Redesigning a 74-residue minibinder against RPB7 from Diacronema lutheri

The target is RPB7, a subunit of DNA-directed RNA polymerase II, here from the alga Diacronema lutheri; the chain used may be only one domain of the protein. In the polymerase, RPB7 pairs with RPB4 to form a stalk that projects from the enzyme core.

Target sequence: MFFHLTMEKTLVLSPKDLRRNIRSLLRSKLIKLVEGSCSRRYGYIIAITHIHNTEALQSSLGRICEGTGNVVFNVQYNAIVFKPFRNQVIDALVTDGVTKEGFFAKAGPLEMFISYKNMPSDMQFDDTAVPSHFTGDGGVKIEKDTCVRVKILNTRIDADGMHAVATLKEDYLGVI

The site is built mainly on β-strands. The target's first strand, Met1 to Thr6, forms one edge, and beside it run the strand from Tyr44 to His50 and the one carrying Asn78, Ile80 and Phe82. A loop at Gly108 and Pro109 closes one end, while Arg27, Ile31 and Glu35 add a charged patch. Every structure here is a computed model, and every verdict on binding comes from a predicted interface score, not from a measurement.

Starting binder: MKKVKVAALDIRIEKGNAEEIVEKIFRENRDELDALGFDNEDEGQAAIVEFLEEKLRKTIGKADVTIDYYSEED

Predicted starting complex, target first:
């Protein structure tokens, strides 16, 4: 699901960075730091839509760190985020490495695993072909680049990425 | 009560990955997004939804694109 959220981030500028274009520099640092990052609370940050013109930015007064001369700014901003949820139905593409245990599928930053236990009972693993794949009744085939509609069972979001376990075992789920 | 504004977007496309399309739209239209120019987060939410709907229709062509705008405060 997509959300438009208000968030904040603490940015640090060195003494060398304190120039006429502090606002532009803070914007550049913020974009580089947060866009494409993952967190459990907010999910995957797609894009910053707006940076708030707070009193600290208006006055160009950050907090000075003793000993280093660095200046700390607390920047508030809006962003579009992507966050997967349990029981969400989502479309994804099967990736490389289909095995007897199941397959992986990706929806943007989200990588999902679909275990053979979460497939309809008519799905059979075929390792005699190259590449290996699953086949089912009616000529249904699951291999790399197959588009599947899945239901998210469980999510795990960390700094390295977004992961989930999903199922095809519902009436309107499967190859699409 | 938090000052967090939330809009949930329900994006439906016939095929493909909505997340990748949305990311591409924002990446390719950064200058237009920056030019929207709003000082109010509530007006900003509506403007972003309209921007995204317009770009999705142009990118996907004749498609049933539905974006449901929800706004809430805690």
């Amino acid at each position: 699901m997509f959300f438009h959220l208000t968030m904040e981030k603490t940015l640090v500028l060195s003494p060398k960075d304190l120039r006429r274009n502090i606002r532009s520099l803070l914007r550049s640092k913020l974009i580089k730091l947060v866009e494409g990052s993952c967190s459990r609370r907010y999910g995957y940050i797609i894009a910053i839509t707006h940076i708030h013109n707070t009193e600290a930015l208006q006055s160009s007064l950050g907090r000075i760190c003793e000993g280093t001369g660095n200046v700390v700014f607390n920047v508030q901003y809006n962003a579009i985020v992507f966050k997967p949820f349990r029981n969400q139905v989502i479309d994804a593409l099967v990736t490389d490495g289909v095995t007897k245990e199941g397959f992986f599928a990706k929806a943007g930053p989200l990588e999902m695993f679909i275990s053979y236990k979460n497939m309809p009972s008519d799905m059979q693993f075929d390792d005699t072909a190259v590449p290996s794949h699953f086949t089912g009744d009616g000529g249904v085939k699951i291999e790399k680049d197959t588009c599947v509609r899945v239901k998210i069972l469980n999510t795990r979001i960390d700094a390295d990425g977004m992961h989930a376990v999903a199922t095809l075992k519902e009436d309107y789920l499967g190859v699409i | 009560m938090k000052k967090v504004k939330v809009a949930a977007l329900d994006i439906r496309i016939e095929k493909g990955n909505a997340e990748e399309i949305v990311e591409k739209i924002f990446r390719e239209n950064r200058d237009e997004l920056d030019a929207l120019g709003f000082d109010n987060e509530d007006e900003g939410q509506a403007a972003i939804v309209e921007f995204l709907e317009e770009k999705l229709r142009k990118t996907i062509g004749k498609a049933d694109v539905t974006i449901d705008y929800y706004s809430e405060e805690d």

The starting binder paired its first strand with the target's first strand, through backbone hydrogen bonds from its Ala7 and Leu9 to the target's His4 and Phe2. Its first helix crossed the sheet, with Phe26 over the target's Ala47, Thr49 and Ile80, and its second helix lay near His4 and Thr49.

The first candidate carried E20R. Glu20, on the binder's first helix, rested against the target's Gly108. The binder with this swap was predicted to bind the target about as avidly as the parent, so the parent stayed. Arg20 made little contact with Gly108, though the neighboring binder Asn17 gained hydrogen bonds to the backbone of the target's Lys106 and Gly108. The position probably sits too near the rim for its charge to matter much.

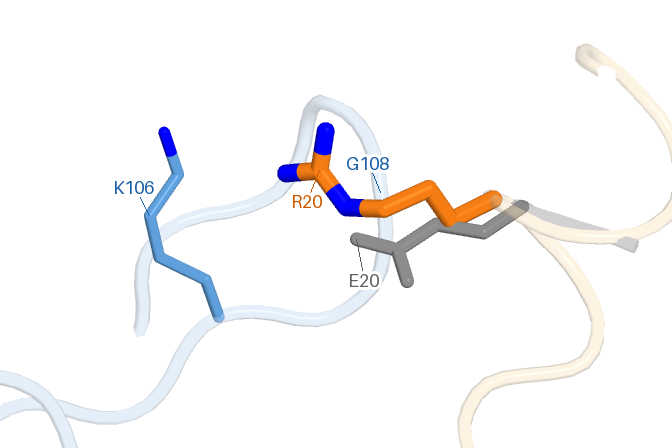
E20R, with the old side chain in gray, the new one in orange and the target's Lys106 and Gly108 in blue. Only one of the repeated predictions is pictured each time, with dashes for its possible hydrogen bonds; the text goes by what most predictions agree on, which may be fewer bonds.

The next swap was N17H. Asn17 lies in the binder's loop before the first helix, where it touched the target's Ala107. For N17H and predicted binding to the target, the direction was neither up nor down, and the parent was kept. His17 turned to the target's Leu93 instead, and binder Ile48 lost its contact with the target's His4. One modest contact seems to have been traded for another.

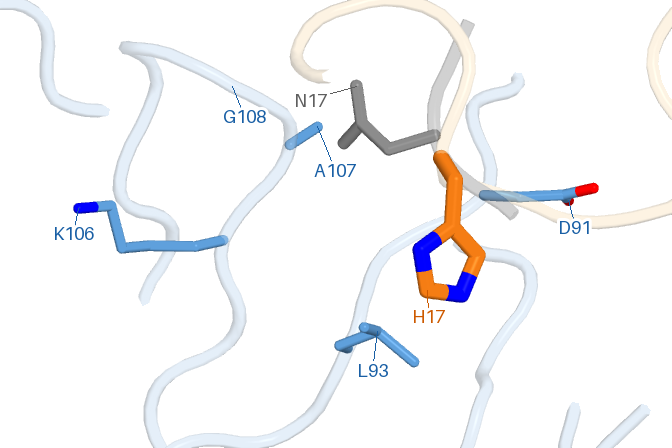
N17H, shown with the target's Asp91, Leu93, Lys106, Ala107 and Gly108.

E19V came next. Glu19, on the first helix, lay against the target's Phe2, Phe82, Gly108 and Pro109, a largely nonpolar pocket for an acid. The predicted outcome of E19V for engagement of the target was a clear improvement, and the swap was carried forward. Val19 touched the same four residues, and binder Gln45 gained a hydrogen bond to the target's His4. The likely reason is that valine suits these nonpolar neighbors without placing a charge among them.

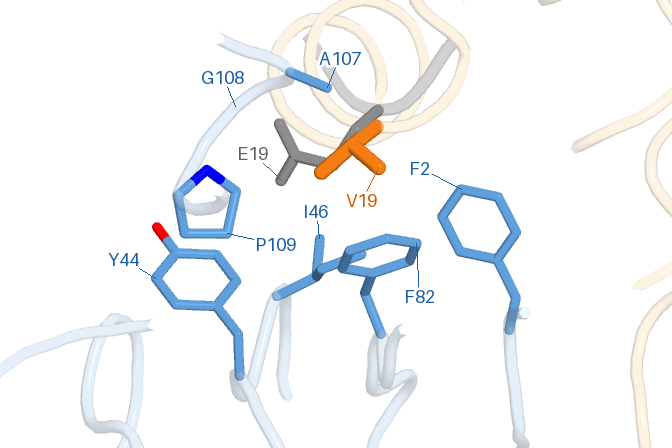
E19V, shown with the target's Phe2, Tyr44, Ile46, Phe82, Ala107, Gly108 and Pro109.

The following candidate changed that same Gln45, on the second helix, by Q45D. In the parent Gln45 both hydrogen-bonded to the target's His4 and lay against it. With Q45D in place, the binder plausibly binds the target better, by a clear predicted margin, and Asp45 became part of the parent. The hydrogen bond to His4 remained while the broader contact went, and binder Ile48 reached the target's Ile80. An acid may simply be a better partner for a histidine, which can carry positive charge.

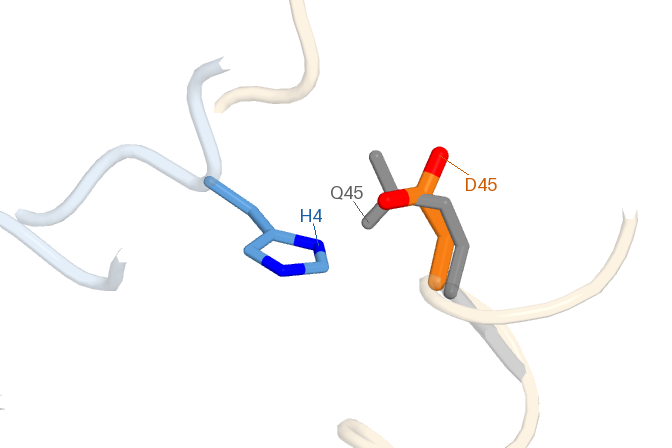
Q45D, shown with the target's His4.

G44F addressed the neighboring position on the second helix. Gly44 has no side chain and made almost no contact with the target's His4. The binder with G44F was predicted to bind the target clearly more avidly than the parent, and the swap was kept. Phe44 lay across the target's His4, Thr49, His50 and Asn78. Some contacts shifted elsewhere, including a new salt bridge from binder Asp31 to the target's Arg27, but the broad aromatic surface where there had been none is the likeliest source of the gain.

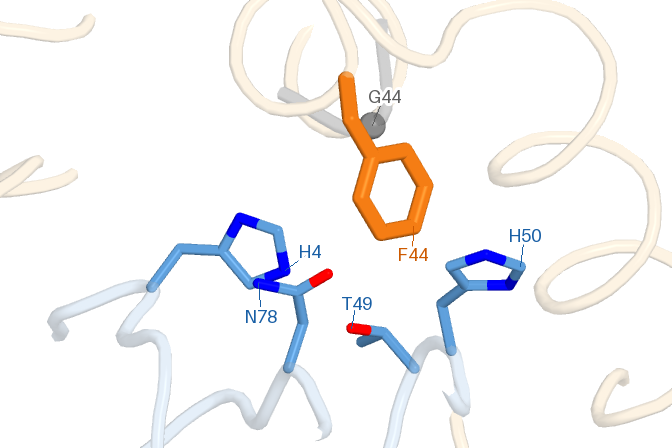
G44F, shown with the target's His4, Thr49, His50 and Asn78.

The next candidate carried D74N, at the binder's last residue, where Asp74 formed a salt bridge with the target's Arg41. For D74N and predicted binding to the target, there was no real movement in either direction, and the parent stayed. Asn74 kept only marginal contact with Arg41. The salt bridge was lost at little predicted cost, perhaps because a chain end is too mobile to hold it firmly.

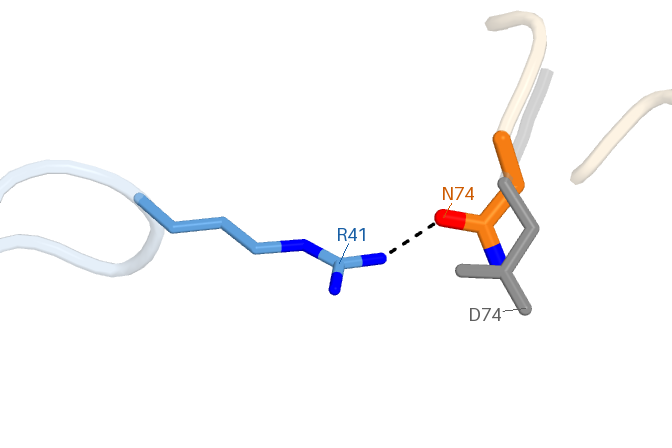
D74N, shown with the target's Arg41.

F44Y then revisited the second helix, where Phe44 now covered the target's His4, Thr49, His50 and Asn78. The predicted outcome of F44Y for engagement of the target was a plain loss, and Phe44 stayed. Tyr44 of the binder still touched His4 and His50 but no longer Thr49 or Asn78, and salt bridges from binder Asp31 and Asp34 to the target's Arg27 and Arg23 also disappeared. The added hydroxyl probably fits less well where the bare ring had lain.

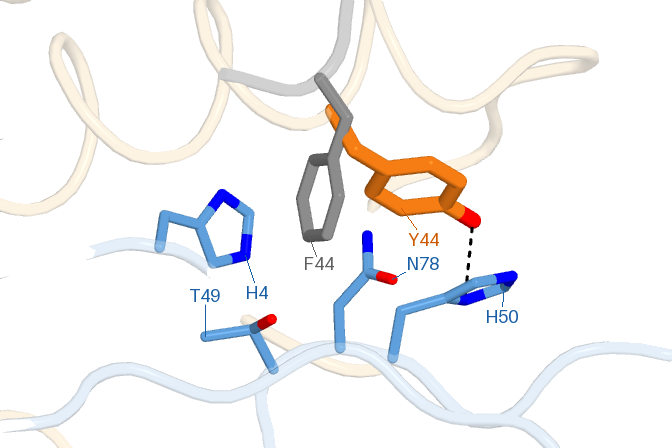
F44Y, shown with the target's His4, Thr49, His50 and Asn78.

Three swaps came together in the next candidate: A18V, V49A and R57I. Ala18, on the first helix, touched the target's Phe2; Val49 and Arg57, on the second helix, had no steady contact with the target. With all three in place, the binder plausibly binds the target better, again by a clear predicted margin, and all three were carried forward. Val18 still met Phe2, and binder Glu23 regained its contact with the target's Tyr44, though the salt bridge from Asp31 to Arg27 was lost. A larger nonpolar side chain against Phe2 could have helped, but the three swaps were never separated.

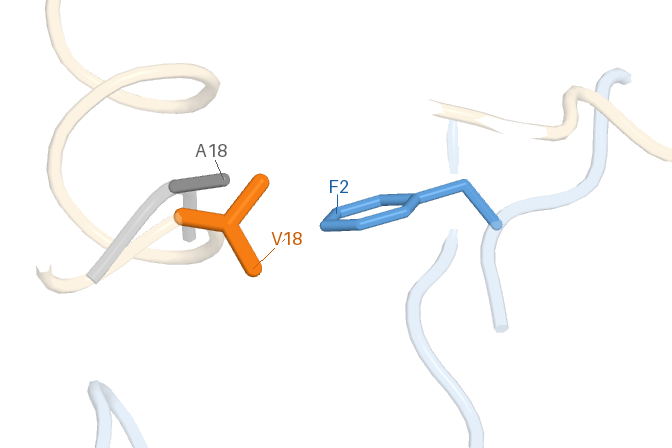
A18V, shown with the target's Phe2.

R30M followed. Arg30, on the first helix, formed a salt bridge with the target's Glu35, although it also sat close to the target's Arg27, a like charge. The binder with R30M was predicted to bind the target less avidly than the parent, and Arg30 was retained. Met30 made only slight contact with the target's Ile48, and the binder's own Arg27 lost its links to the target's Glu35 and Ile46. Methionine cannot answer the charge on Glu35, which probably outweighed any relief from the nearby arginine.

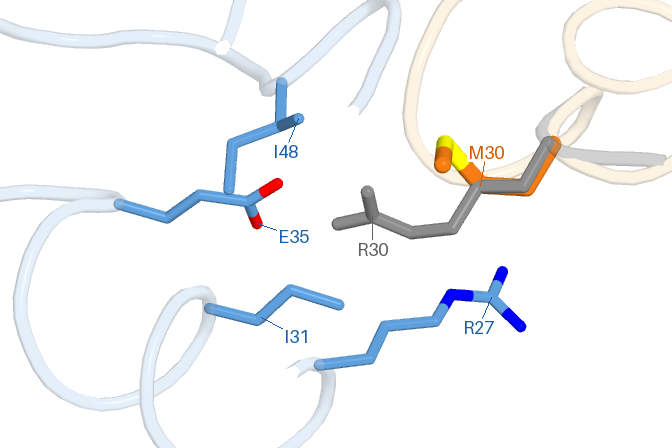
R30M, shown with the target's Arg27, Ile31, Glu35 and Ile48.

V22K altered the middle of the first helix, where Val22 lay against the target's Phe2. For V22K and predicted binding to the target, the direction was steeply downward, and the parent was kept. The model no longer placed the binder reliably, so there were no new contacts to interpret. A charged lysine is a likely misfit for a position facing a phenylalanine.

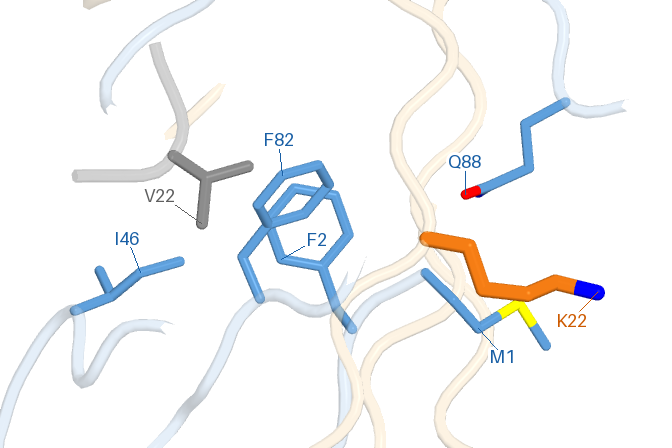
V22K, laid onto the earlier design's pose, with the target's Met1, Phe2, Ile46, Phe82 and Gln88.

L9A changed the binder's first strand. Leu9 paired with the target's Phe2 through its backbone and covered it with its side chain. The predicted outcome of L9A for engagement of the target was a severe loss, and Leu9 stayed. The binder shifted on the target: Ala9 had no steady contact, and the pairing of binder Ala7 with His4 went too. Leucine's nonpolar bulk probably helps to hold this strand in place.

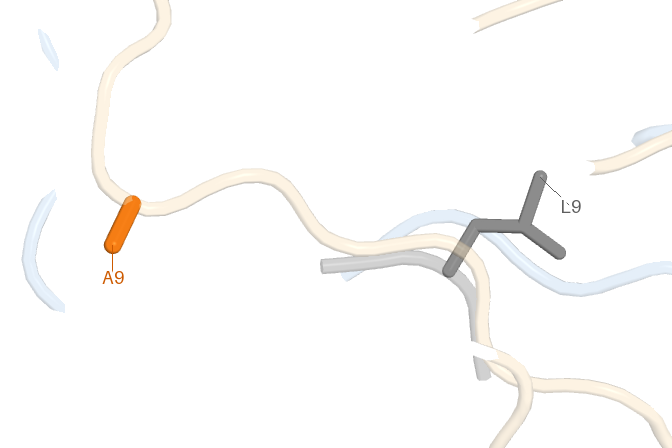
L9A, with the old binder laid onto the new pose and no target residue close enough to be drawn.

Another candidate combined L9Q, E23D and D34E. Leu9 had its two contacts with the target's Phe2, Glu23 hydrogen-bonded to the target's Tyr44 and touched Ile46, and Asp34 formed a salt bridge with the target's Arg27. With the trio in place, the binder plausibly binds the target far worse, by prediction, and none was kept. The model gave no dependable placement. L9Q is a reasonable suspect, given how L9A fared, but the shares of the other two cannot be told.

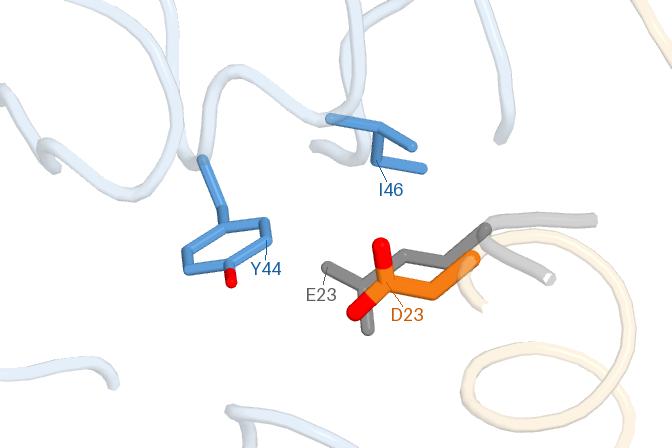
E23D, shown with the target's Tyr44 and Ile46.

E14H came next, in the loop after the first strand, where the backbone of Glu14 hydrogen-bonded to the target's Arg149. The binder with E14H was predicted to bind the target less avidly than the parent, and Glu14 stayed. The backbone of His14 made the same hydrogen bond, so the contacts do not explain the loss.

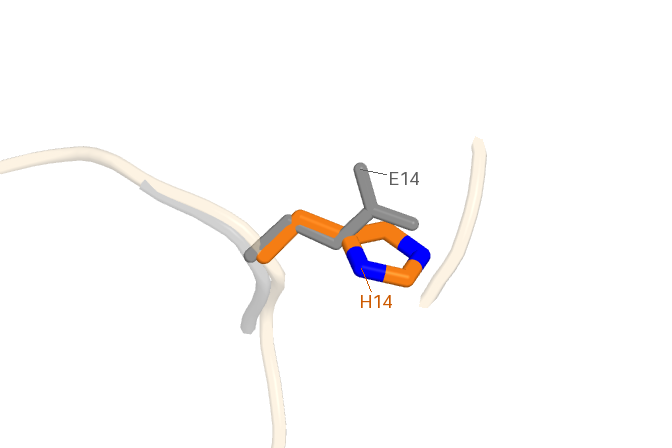
E14H, with no target residue close enough to be drawn.

V18M returned to the first helix, where Val18 touched the target's Phe2. For V18M and predicted binding to the target, the direction was downward, and Val18 was kept. Met18 still met Phe2, but binder Leu33 lost its contact with the target's Thr49. Methionine's longer, more flexible chain may settle less well here, though the contacts give only a weak hint.

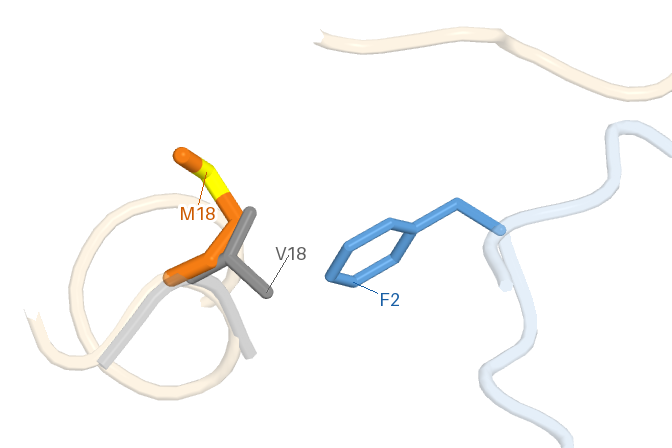
V18M, shown with the target's Phe2.

The next candidate joined G16N, R30P and F44S. The backbone of Gly16 hydrogen-bonded to the target's Asp91, Arg30 bridged to Glu35, and Phe44 covered His4, Thr49, His50 and Asn78. The predicted outcome of this combination for engagement of the target was a severe loss, and all three were dropped. Asn16 touched the target's Asp91 and Cys147, Pro30 kept only a backbone hydrogen bond to Arg27, and Ser44 had no steady contact. Proline tends to disrupt a helix and serine is far smaller than phenylalanine, but the damage cannot be divided among the swaps.

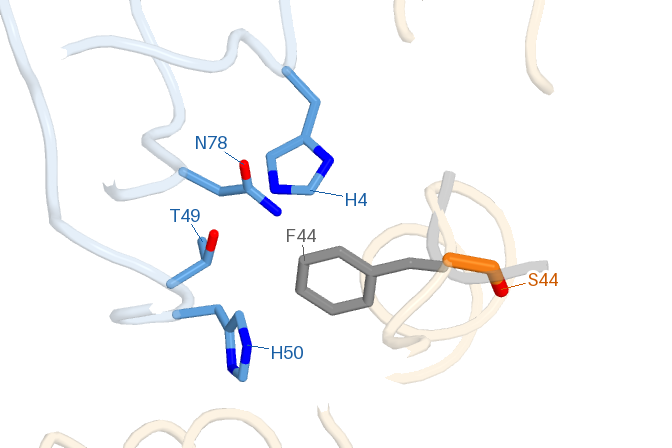
F44S, shown with the target's His4, Thr49, His50 and Asn78.

I11V trimmed the end of the binder's first strand, where Ile11 lay against the target's Phe2. With I11V in place, the binder plausibly binds the target just as well as the parent, by prediction, and the parent was left as it was. Val11 kept the contact with Phe2, as might be expected of two such similar nonpolar side chains.

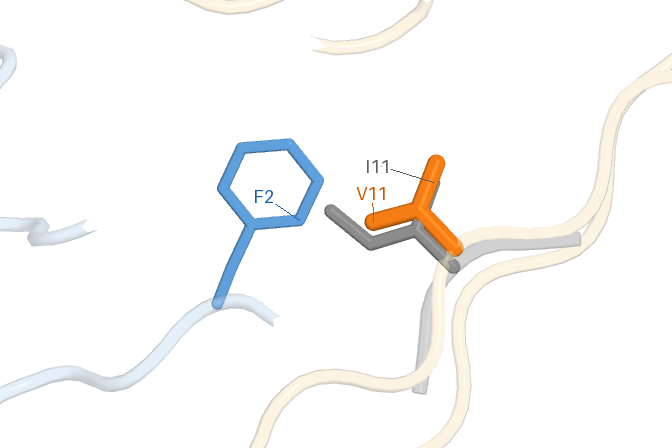
I11V, shown with the target's Phe2.

The best design overall was therefore the parent carrying E19V, Q45D, G44F, A18V, V49A and R57I, predicted to bind far better than the starting binder.

Final binder: MKKVKVAALDIRIEKGNVVEIVEKIFRENRDELDALGFDNEDEFDAAIAEFLEEKLIKTIGKADVTIDYYSEED

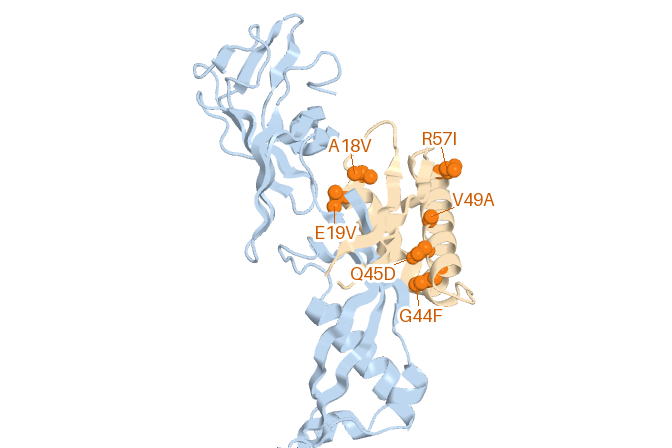
The whole final complex, with the target in pale blue, the binder in pale orange and the side chains that differ from the start as orange spheres.

Taken together, the predictions favor a binder that covers the target's Phe2 with nonpolar side chains. Leu9 is the one to protect, since shortening it to alanine was costly; position 11 accepts isoleucine or valine. On the first helix, position 22 should stay nonpolar rather than take a lysine, position 19 favors valine over glutamate, and position 18 favors valine over methionine, while the gain over alanine there remains tied to two other swaps. On the second helix, position 44 wants a phenylalanine over the target's His4, Thr49, His50 and Asn78, not a tyrosine, and position 45 favors an acid facing His4. Arg30 should be kept to answer the target's Glu35. Positions 17 and 20, and the chain end at 74, tolerated the changes tried and offer little leverage. Glu14 is best left alone, for reasons the models do not show. What to avoid is a charge set against Phe2, a loss of bulk at Leu9, and added polarity at Phe44.